The target is a calcium-binding protein from an unclassified Hyphomicrobium.

Target sequence: MLDTDNDATVDLAEAKQAGAAVFDRLDSDKDGTLNVDELSGRLTKEEIEAGNPGHKDNLTRDQYLAIVDLRFKGVDSSHDQKLDIQELSSPSGESLVKLIVYRILI

Starting nanobody binder, numbered sequentially: QVQLVQSGGGLVQAGGSLRLSCAASVRIESALLVGWYRQAPGKQRELVADIDIFGRINYADSGKGRFTISRDNAKNTVYLQMNRLKPEDTAVYYCHALYLGRKMYEAWGQGTQVTVSS

Every structure and binding outcome here comes from computation, not measurement.

Would changing the binder's serine 30 to methionine make it hold the target more firmly? No, the predicted hold is about the same. Ser30 in CDR1 grazes the target's Ile85, and methionine settles against it, as does the binder's Leu32. Contacts with the target's Ala18, Leu88 and Val101 are lost, perhaps cancelling the gain. The starting design remains the incumbent, the best so far.

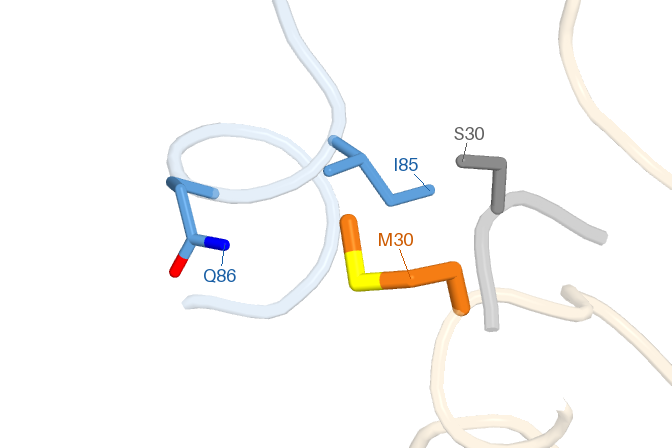
Serine 30 to methionine near the target's Ile85 and Gln86, with the old side chain gray, the new orange and target residues blue. The close-ups each come from a single predicted structure, whose polar contacts are dashed; the discussion ignores those that don't recur across predictions.

Does aspartate 50 to asparagine leave the target more firmly bound? No, less firmly, by prediction. The binder's Asp50 in CDR2 forms a salt bridge with the target's Arg103. Asparagine is similar in shape but neutral, so the charge probably matters, although the variant's position is too uncertain to read contacts from. Asp50 stays.

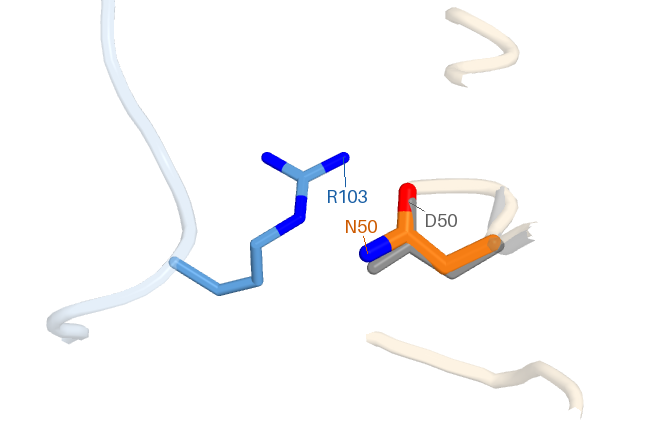
Aspartate 50 to asparagine, overlaid on the earlier pose beside the target's Arg103.

What does arginine 56 to aspartate do to binding? It enhances predicted binding and gives a new incumbent. The binder's Arg56 pairs with the target's Glu94 and hydrogen-bonds to its Leu105 backbone. Aspartate sits near Glu94, a like charge, but the pose shifts: Asp56 makes a backbone hydrogen bond with the target's Arg103, and the binder's Asp52 gains a salt bridge there. Engaging this arginine apparently outweighs what is lost.

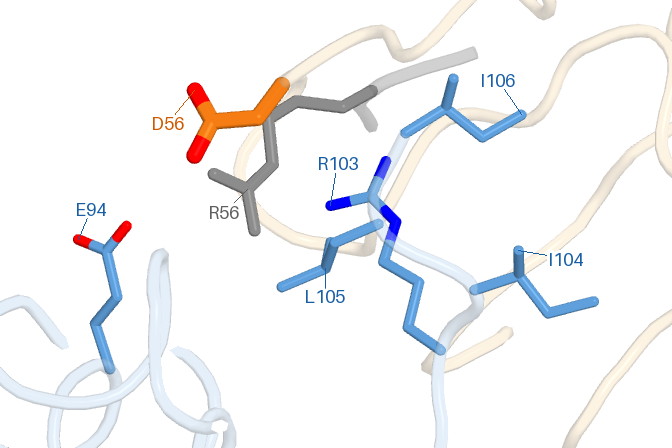
Arginine 56 to aspartate, with the target's Glu94, Arg103 and neighbors.

True or false: valine 26 to phenylalanine favors binding? False; predicted binding is essentially unaffected. The binder's Val26 in CDR1 has no stable contact, and the larger ring only brushes the target's Asp3. The binder's Leu33 regains the target's Val101, but the incumbent stands.

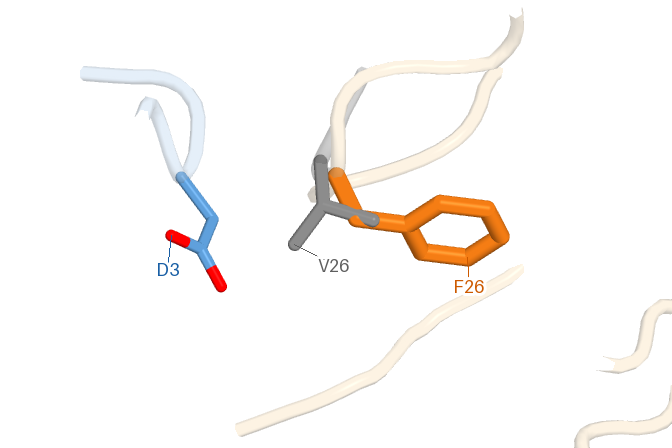
Valine 26 to phenylalanine near the target's Asp3, with the old binder overlaid on the new pose.

Does the binder gain or lose affinity with phenylalanine 54 to isoleucine plus arginine 102 to asparagine? It loses predicted affinity, and both are dropped. The Phe54 ring in CDR2 lies against the target's Leu88, Ser89, Glu94 and Val97, whereas isoleucine misses the hydrophobic Leu88 and Val97. Position 102 in CDR3 makes only glancing contact either way. The missing ring is the likelier cause, but this trial cannot separate the substitutions.

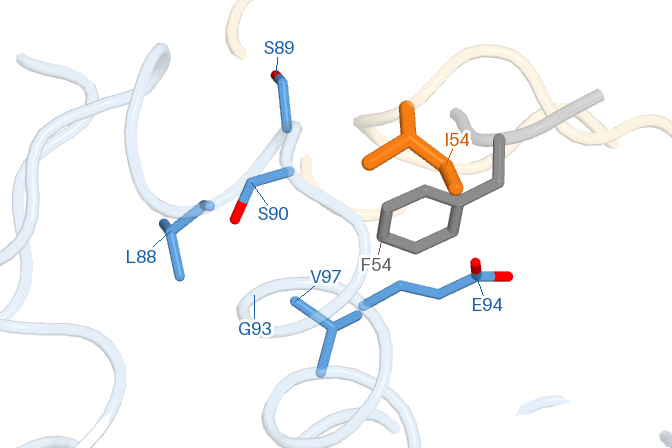
Phenylalanine 54 to isoleucine, with target residues including Leu88, Ser89, Glu94 and Val97.

Would valine 26 to phenylalanine together with leucine 98 to phenylalanine tighten the hold? Yes, the modelled hold is firmer, and both enter the incumbent. In CDR3, Leu98 touches the target's Val101, while phenylalanine also reaches its Tyr102, a suitable aromatic partner. The binder's Glu106 gains a salt bridge with the target's Arg25. Since Phe26 did little alone and still only brushes the target's Asp3, Phe98 probably drives the gain.

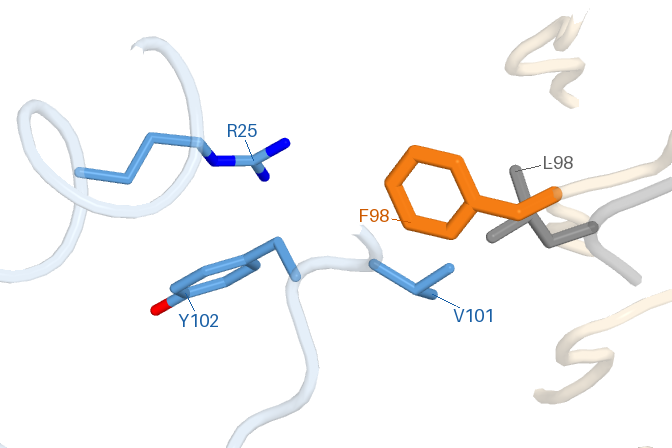
Leucine 98 to phenylalanine, with the target's Arg25, Val101 and Tyr102.

Is the target bound more firmly after aspartate 52 to tryptophan? No, about as firmly in the prediction, so Asp52 stays. The binder gives up this salt bridge to the target's Arg103, along with the hydrogen bond from its own Asp56. In return, tryptophan covers the target's Val97, Val101 and Arg103 and removes a like charge near Glu94. Nonpolar contact seems to make up for the lost polar bonds.

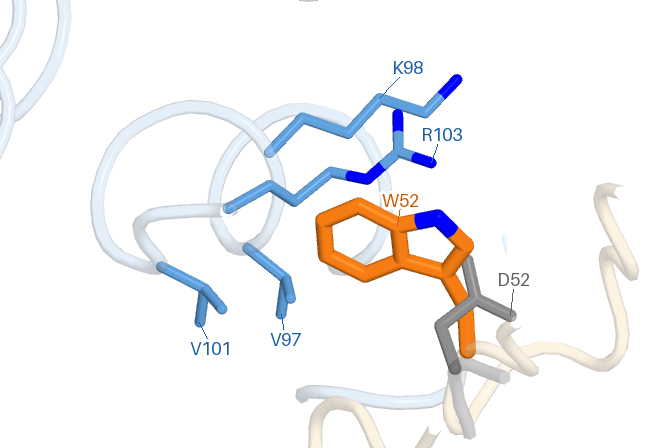
Aspartate 52 to tryptophan, with the target's Val97, Lys98, Val101 and Arg103.

How does methionine 104 to serine affect binding? Predicted binding is reduced, so methionine is kept. The binder's Met104 in CDR3 reaches the target's Ala18 and Ile100, while serine makes no lasting contact, and the binder's Leu100 slips off the target's Thr9. This hydrophobic patch seems to need a long, nonpolar side chain.

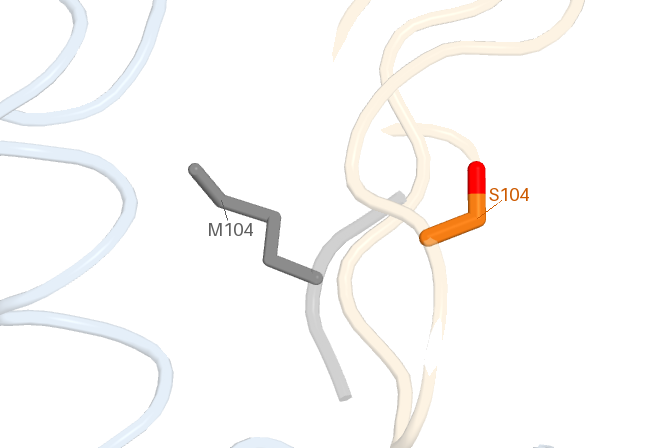
Methionine 104 to serine, with the old binder overlaid on the new pose and no target residue near enough to draw.

Is it true that isoleucine 51 to threonine with leucine 100 to tyrosine favors binding? No, the pair is predicted to disfavor it and is discarded. The binder's Leu100 nestles among the target's Ala8, Thr9 and Ile85. Tyrosine meets Val10 instead, and the binder's Met104 loses the target's Ile100. Position 51 only skims the target's Arg103 either way, so an oversized ring is a plausible cause, though untested alone.

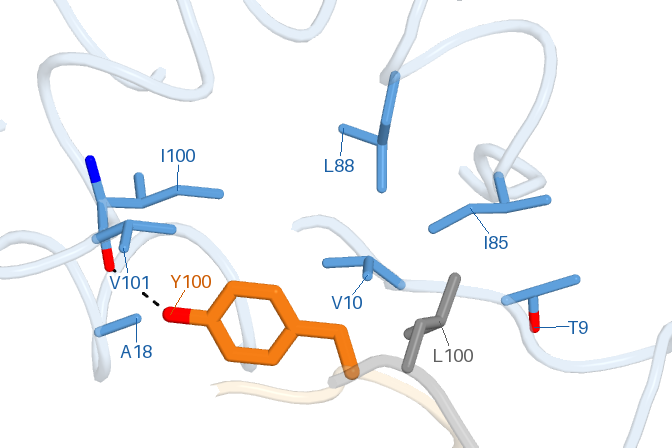
Leucine 100 to tyrosine, with target residues including Thr9, Val10, Ile85 and Ile100.

Is affinity gained or lost with phenylalanine 26 to valine and valine 34 to threonine? Computed affinity is lost, and the incumbent stands. The binder's position 26 trades a faint touch on the target's Asp3 for one on Leu2, and position 34 has no stable contact before or after. The contacts do not explain this result.

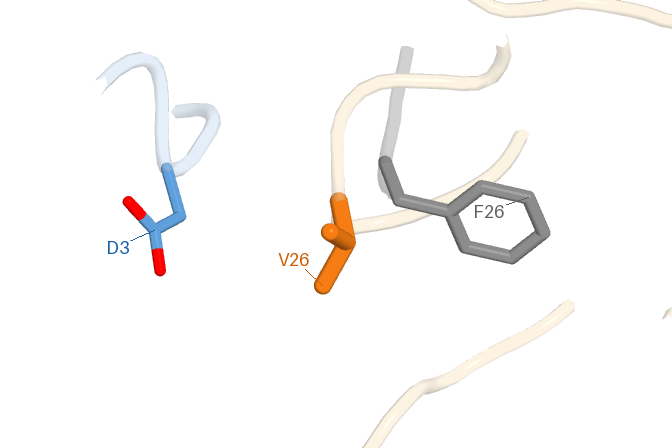
Phenylalanine 26 to valine, with the target's Asp3.

Would phenylalanine 54 to leucine with asparagine 58 to histidine give a firmer hold? No, a far weaker one is predicted, and neither is kept. Leucine picks up the target's Ser90 but, like isoleucine earlier, loses Val97. The binder's Asn58 hydrogen-bonds to the target's Ile104 backbone and rests against Ile106, whereas histidine merely grazes Arg103. Either CDR2 substitution could contribute.

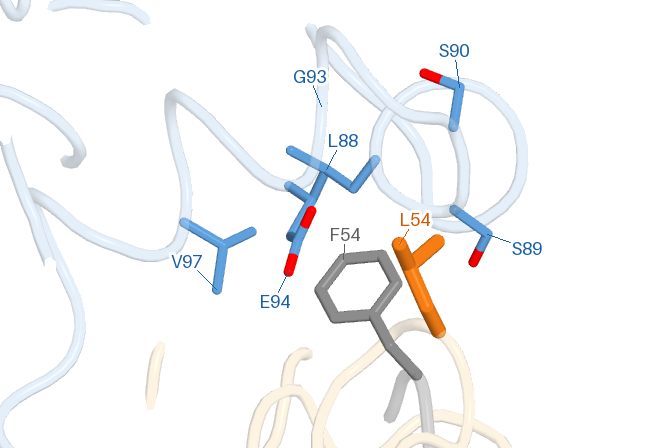
Phenylalanine 54 to leucine, with target residues including Ser89, Ser90, Glu94 and Val97.

Do arginine 27 to tyrosine and lysine 103 to glycine leave the target more firmly bound? Yes, by prediction, and both join the incumbent. In CDR1, Arg27's hydrogen bond to the target's Asn6 gives way to a ring lying against Asp3 and Thr4. In CDR3, Lys103 only brushes the target's Thr9 and Glu14, but Gly103 and the binder's Gly101 both form backbone-to-backbone hydrogen bonds with Thr9. The binder's Leu100 also reaches the target's Leu88. Glycine may let the loop draw closer, though the credit cannot be divided.

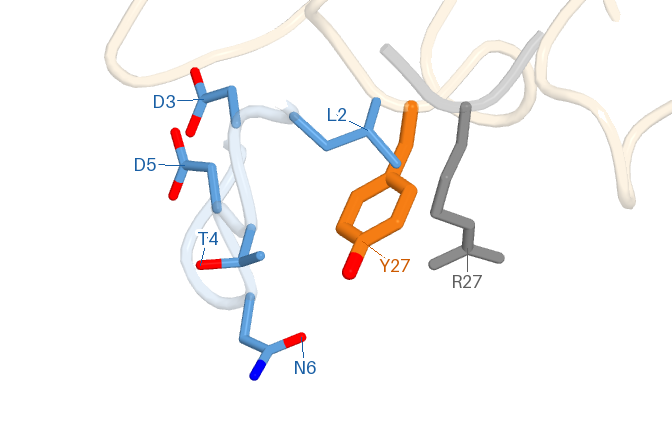
Arginine 27 to tyrosine, with the target's Leu2 through Asn6.

What follows for binding from isoleucine 51 to tyrosine with glycine 101 to serine? Predicted binding falls, and both are set aside. The binder's Gly101 bonds to the target's Thr9 backbone, whereas serine only skims Asp7, Ala8 and Thr9. Position 51 still just grazes the target's Arg103. Even a small side chain may disturb the backbone pairing, although Tyr51 could share responsibility.

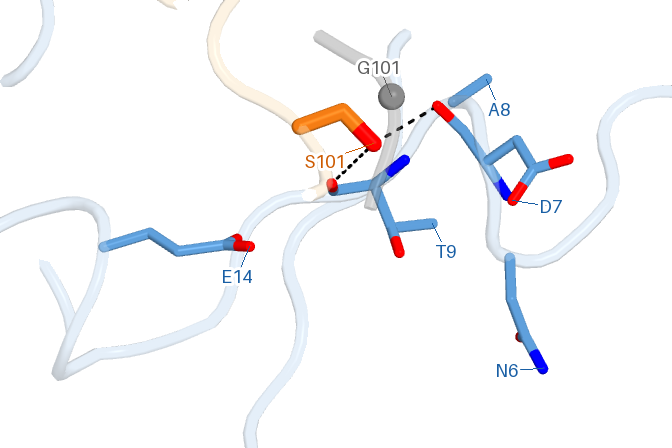
Glycine 101 to serine near the target's Asp7, Ala8 and Thr9, with the old binder overlaid on the new pose.

True or false: serine 30 to alanine with leucine 33 to tyrosine favors binding? False; predicted binding is far weaker, so the incumbent stands. In CDR1, Ser30 now rests against the target's Ile85, and Leu33 against its Val101 and Arg103. Tyrosine might crowd that spot, but the variant has no reliable pose, so this remains a guess.

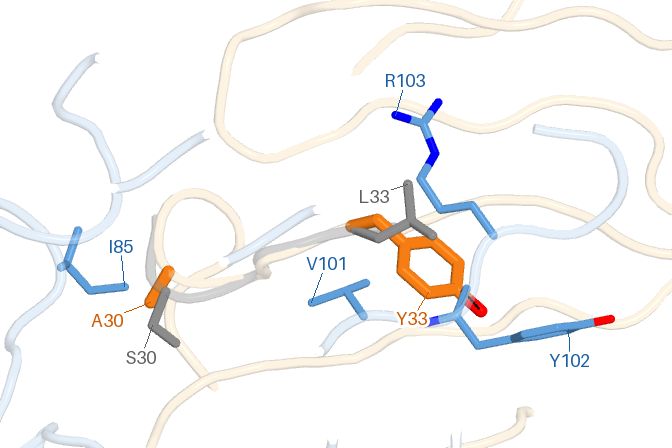
Leucine 33 to tyrosine and serine 30 to alanine, with the target's Ile85, Val101, Tyr102 and Arg103.

Do tyrosine 27 to histidine and aspartate 52 to glutamine raise or lower affinity? They sharply lower predicted affinity and are dropped. Histidine loses tyrosine's contact with the target's Asp3 and Thr4. Glutamine still touches the target's Arg103 but forfeits the salt bridge, without the broad nonpolar contact that tryptophan supplied. The binder's Ile53 also leaves the target's Ser89. These losses may add up.

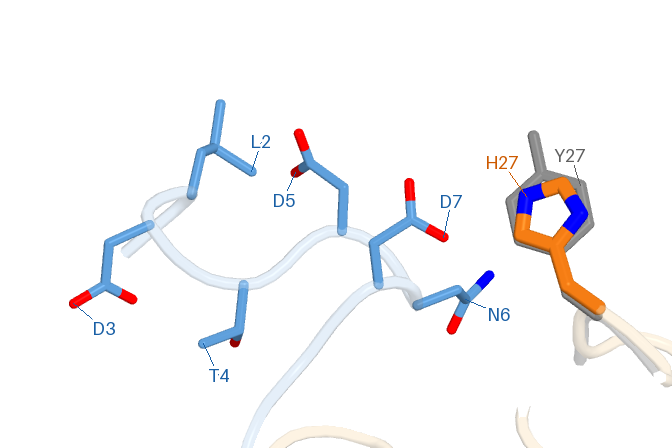
Tyrosine 27 to histidine, with the target's Leu2 through Asp7.

Would leucine 33 to threonine with arginine 102 to lysine strengthen the hold? No, the modelled hold is much weaker, and neither is retained. Threonine keeps the target's Arg103 but loses Val101, as does the binder's Met104, and the framework's Leu47 leaves the target's Ile106. Lysine keeps arginine's charge and light contacts, so suspicion falls mainly on the shorter, more polar Thr33.

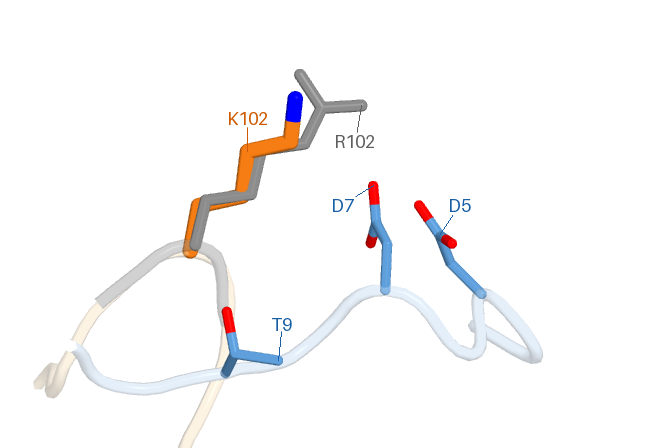
Arginine 102 to lysine, with the target's Asp5, Asp7 and Thr9.

Does glycine 103 to serine leave the target more firmly bound? No, less firmly in the prediction, so glycine stays. Serine hydrogen-bonds to the target's Glu14, and the binder's Arg102 gains a salt bridge with the target's Asp5. However, the binder's positions 101 and 103 lose their backbone bonds to Thr9, and its Leu100 and Met104 lose the target's Leu88 and Val101, respectively. The close fit of the loop appears to be worth more than the new polar contacts.

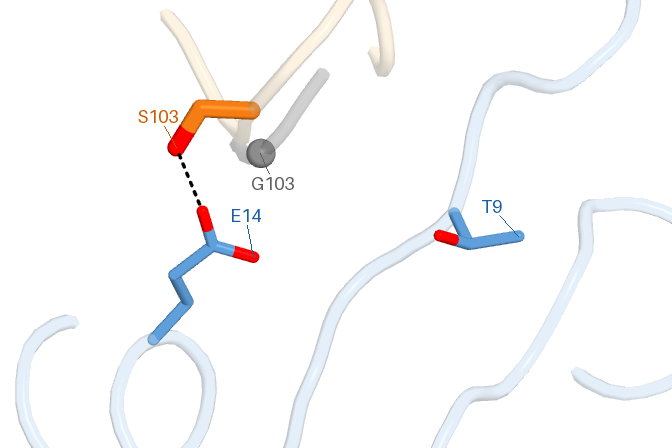
Glycine 103 to serine, with the target's Thr9 and Glu14.

The best design carries valine 26 to phenylalanine, arginine 27 to tyrosine, arginine 56 to aspartate, leucine 98 to phenylalanine and lysine 103 to glycine. Its interface is modelled with confidence, and its predicted binding is far better than the starting design's.

Final sequence: QVQLVQSGGGLVQAGGSLRLSCAASFYIESALLVGWYRQAPGKQRELVADIDIFGDINYADSGKGRFTISRDNAKNTVYLQMNRLKPEDTAVYYCHAFYLGRGMYEAWGQGTQVTVSS

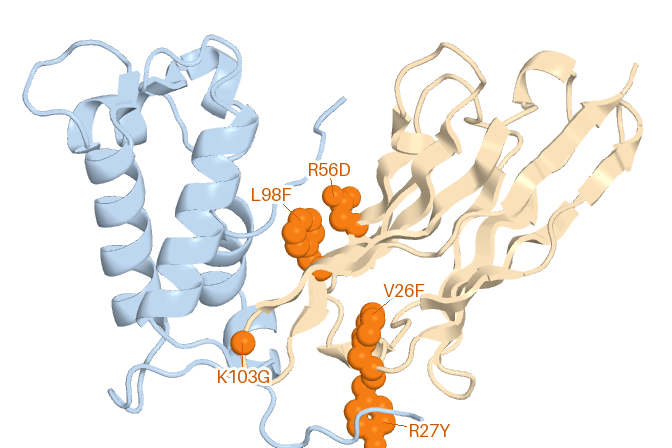
The whole final complex, target pale blue and binder pale orange, with side chains that differ from the start as orange spheres.

For this target, the predictions favor aspartates at binder positions 50, 52 and 56 around the target's Arg103, with tryptophan tolerated at 52. They favor glycines at 101 and 103, pairing with the target's Thr9 backbone. Hydrophobic contact carries much of the rest: the binder's Phe98 against Val101 and Tyr102, and its Met104 against Ala18 and Ile100. Evidence from paired substitutions also supports the binder's Leu33 at Val101, Phe54 at Val97, Leu100 near Ile85, and Tyr27 along Asp3 and Thr4. The predictions argue against neutralizing Asp50, shortening Met104 or adding a side chain at 103 and, less certainly, against replacing the Phe54 ring or swapping the leucines at 33 and 100 for bulkier or more polar residues.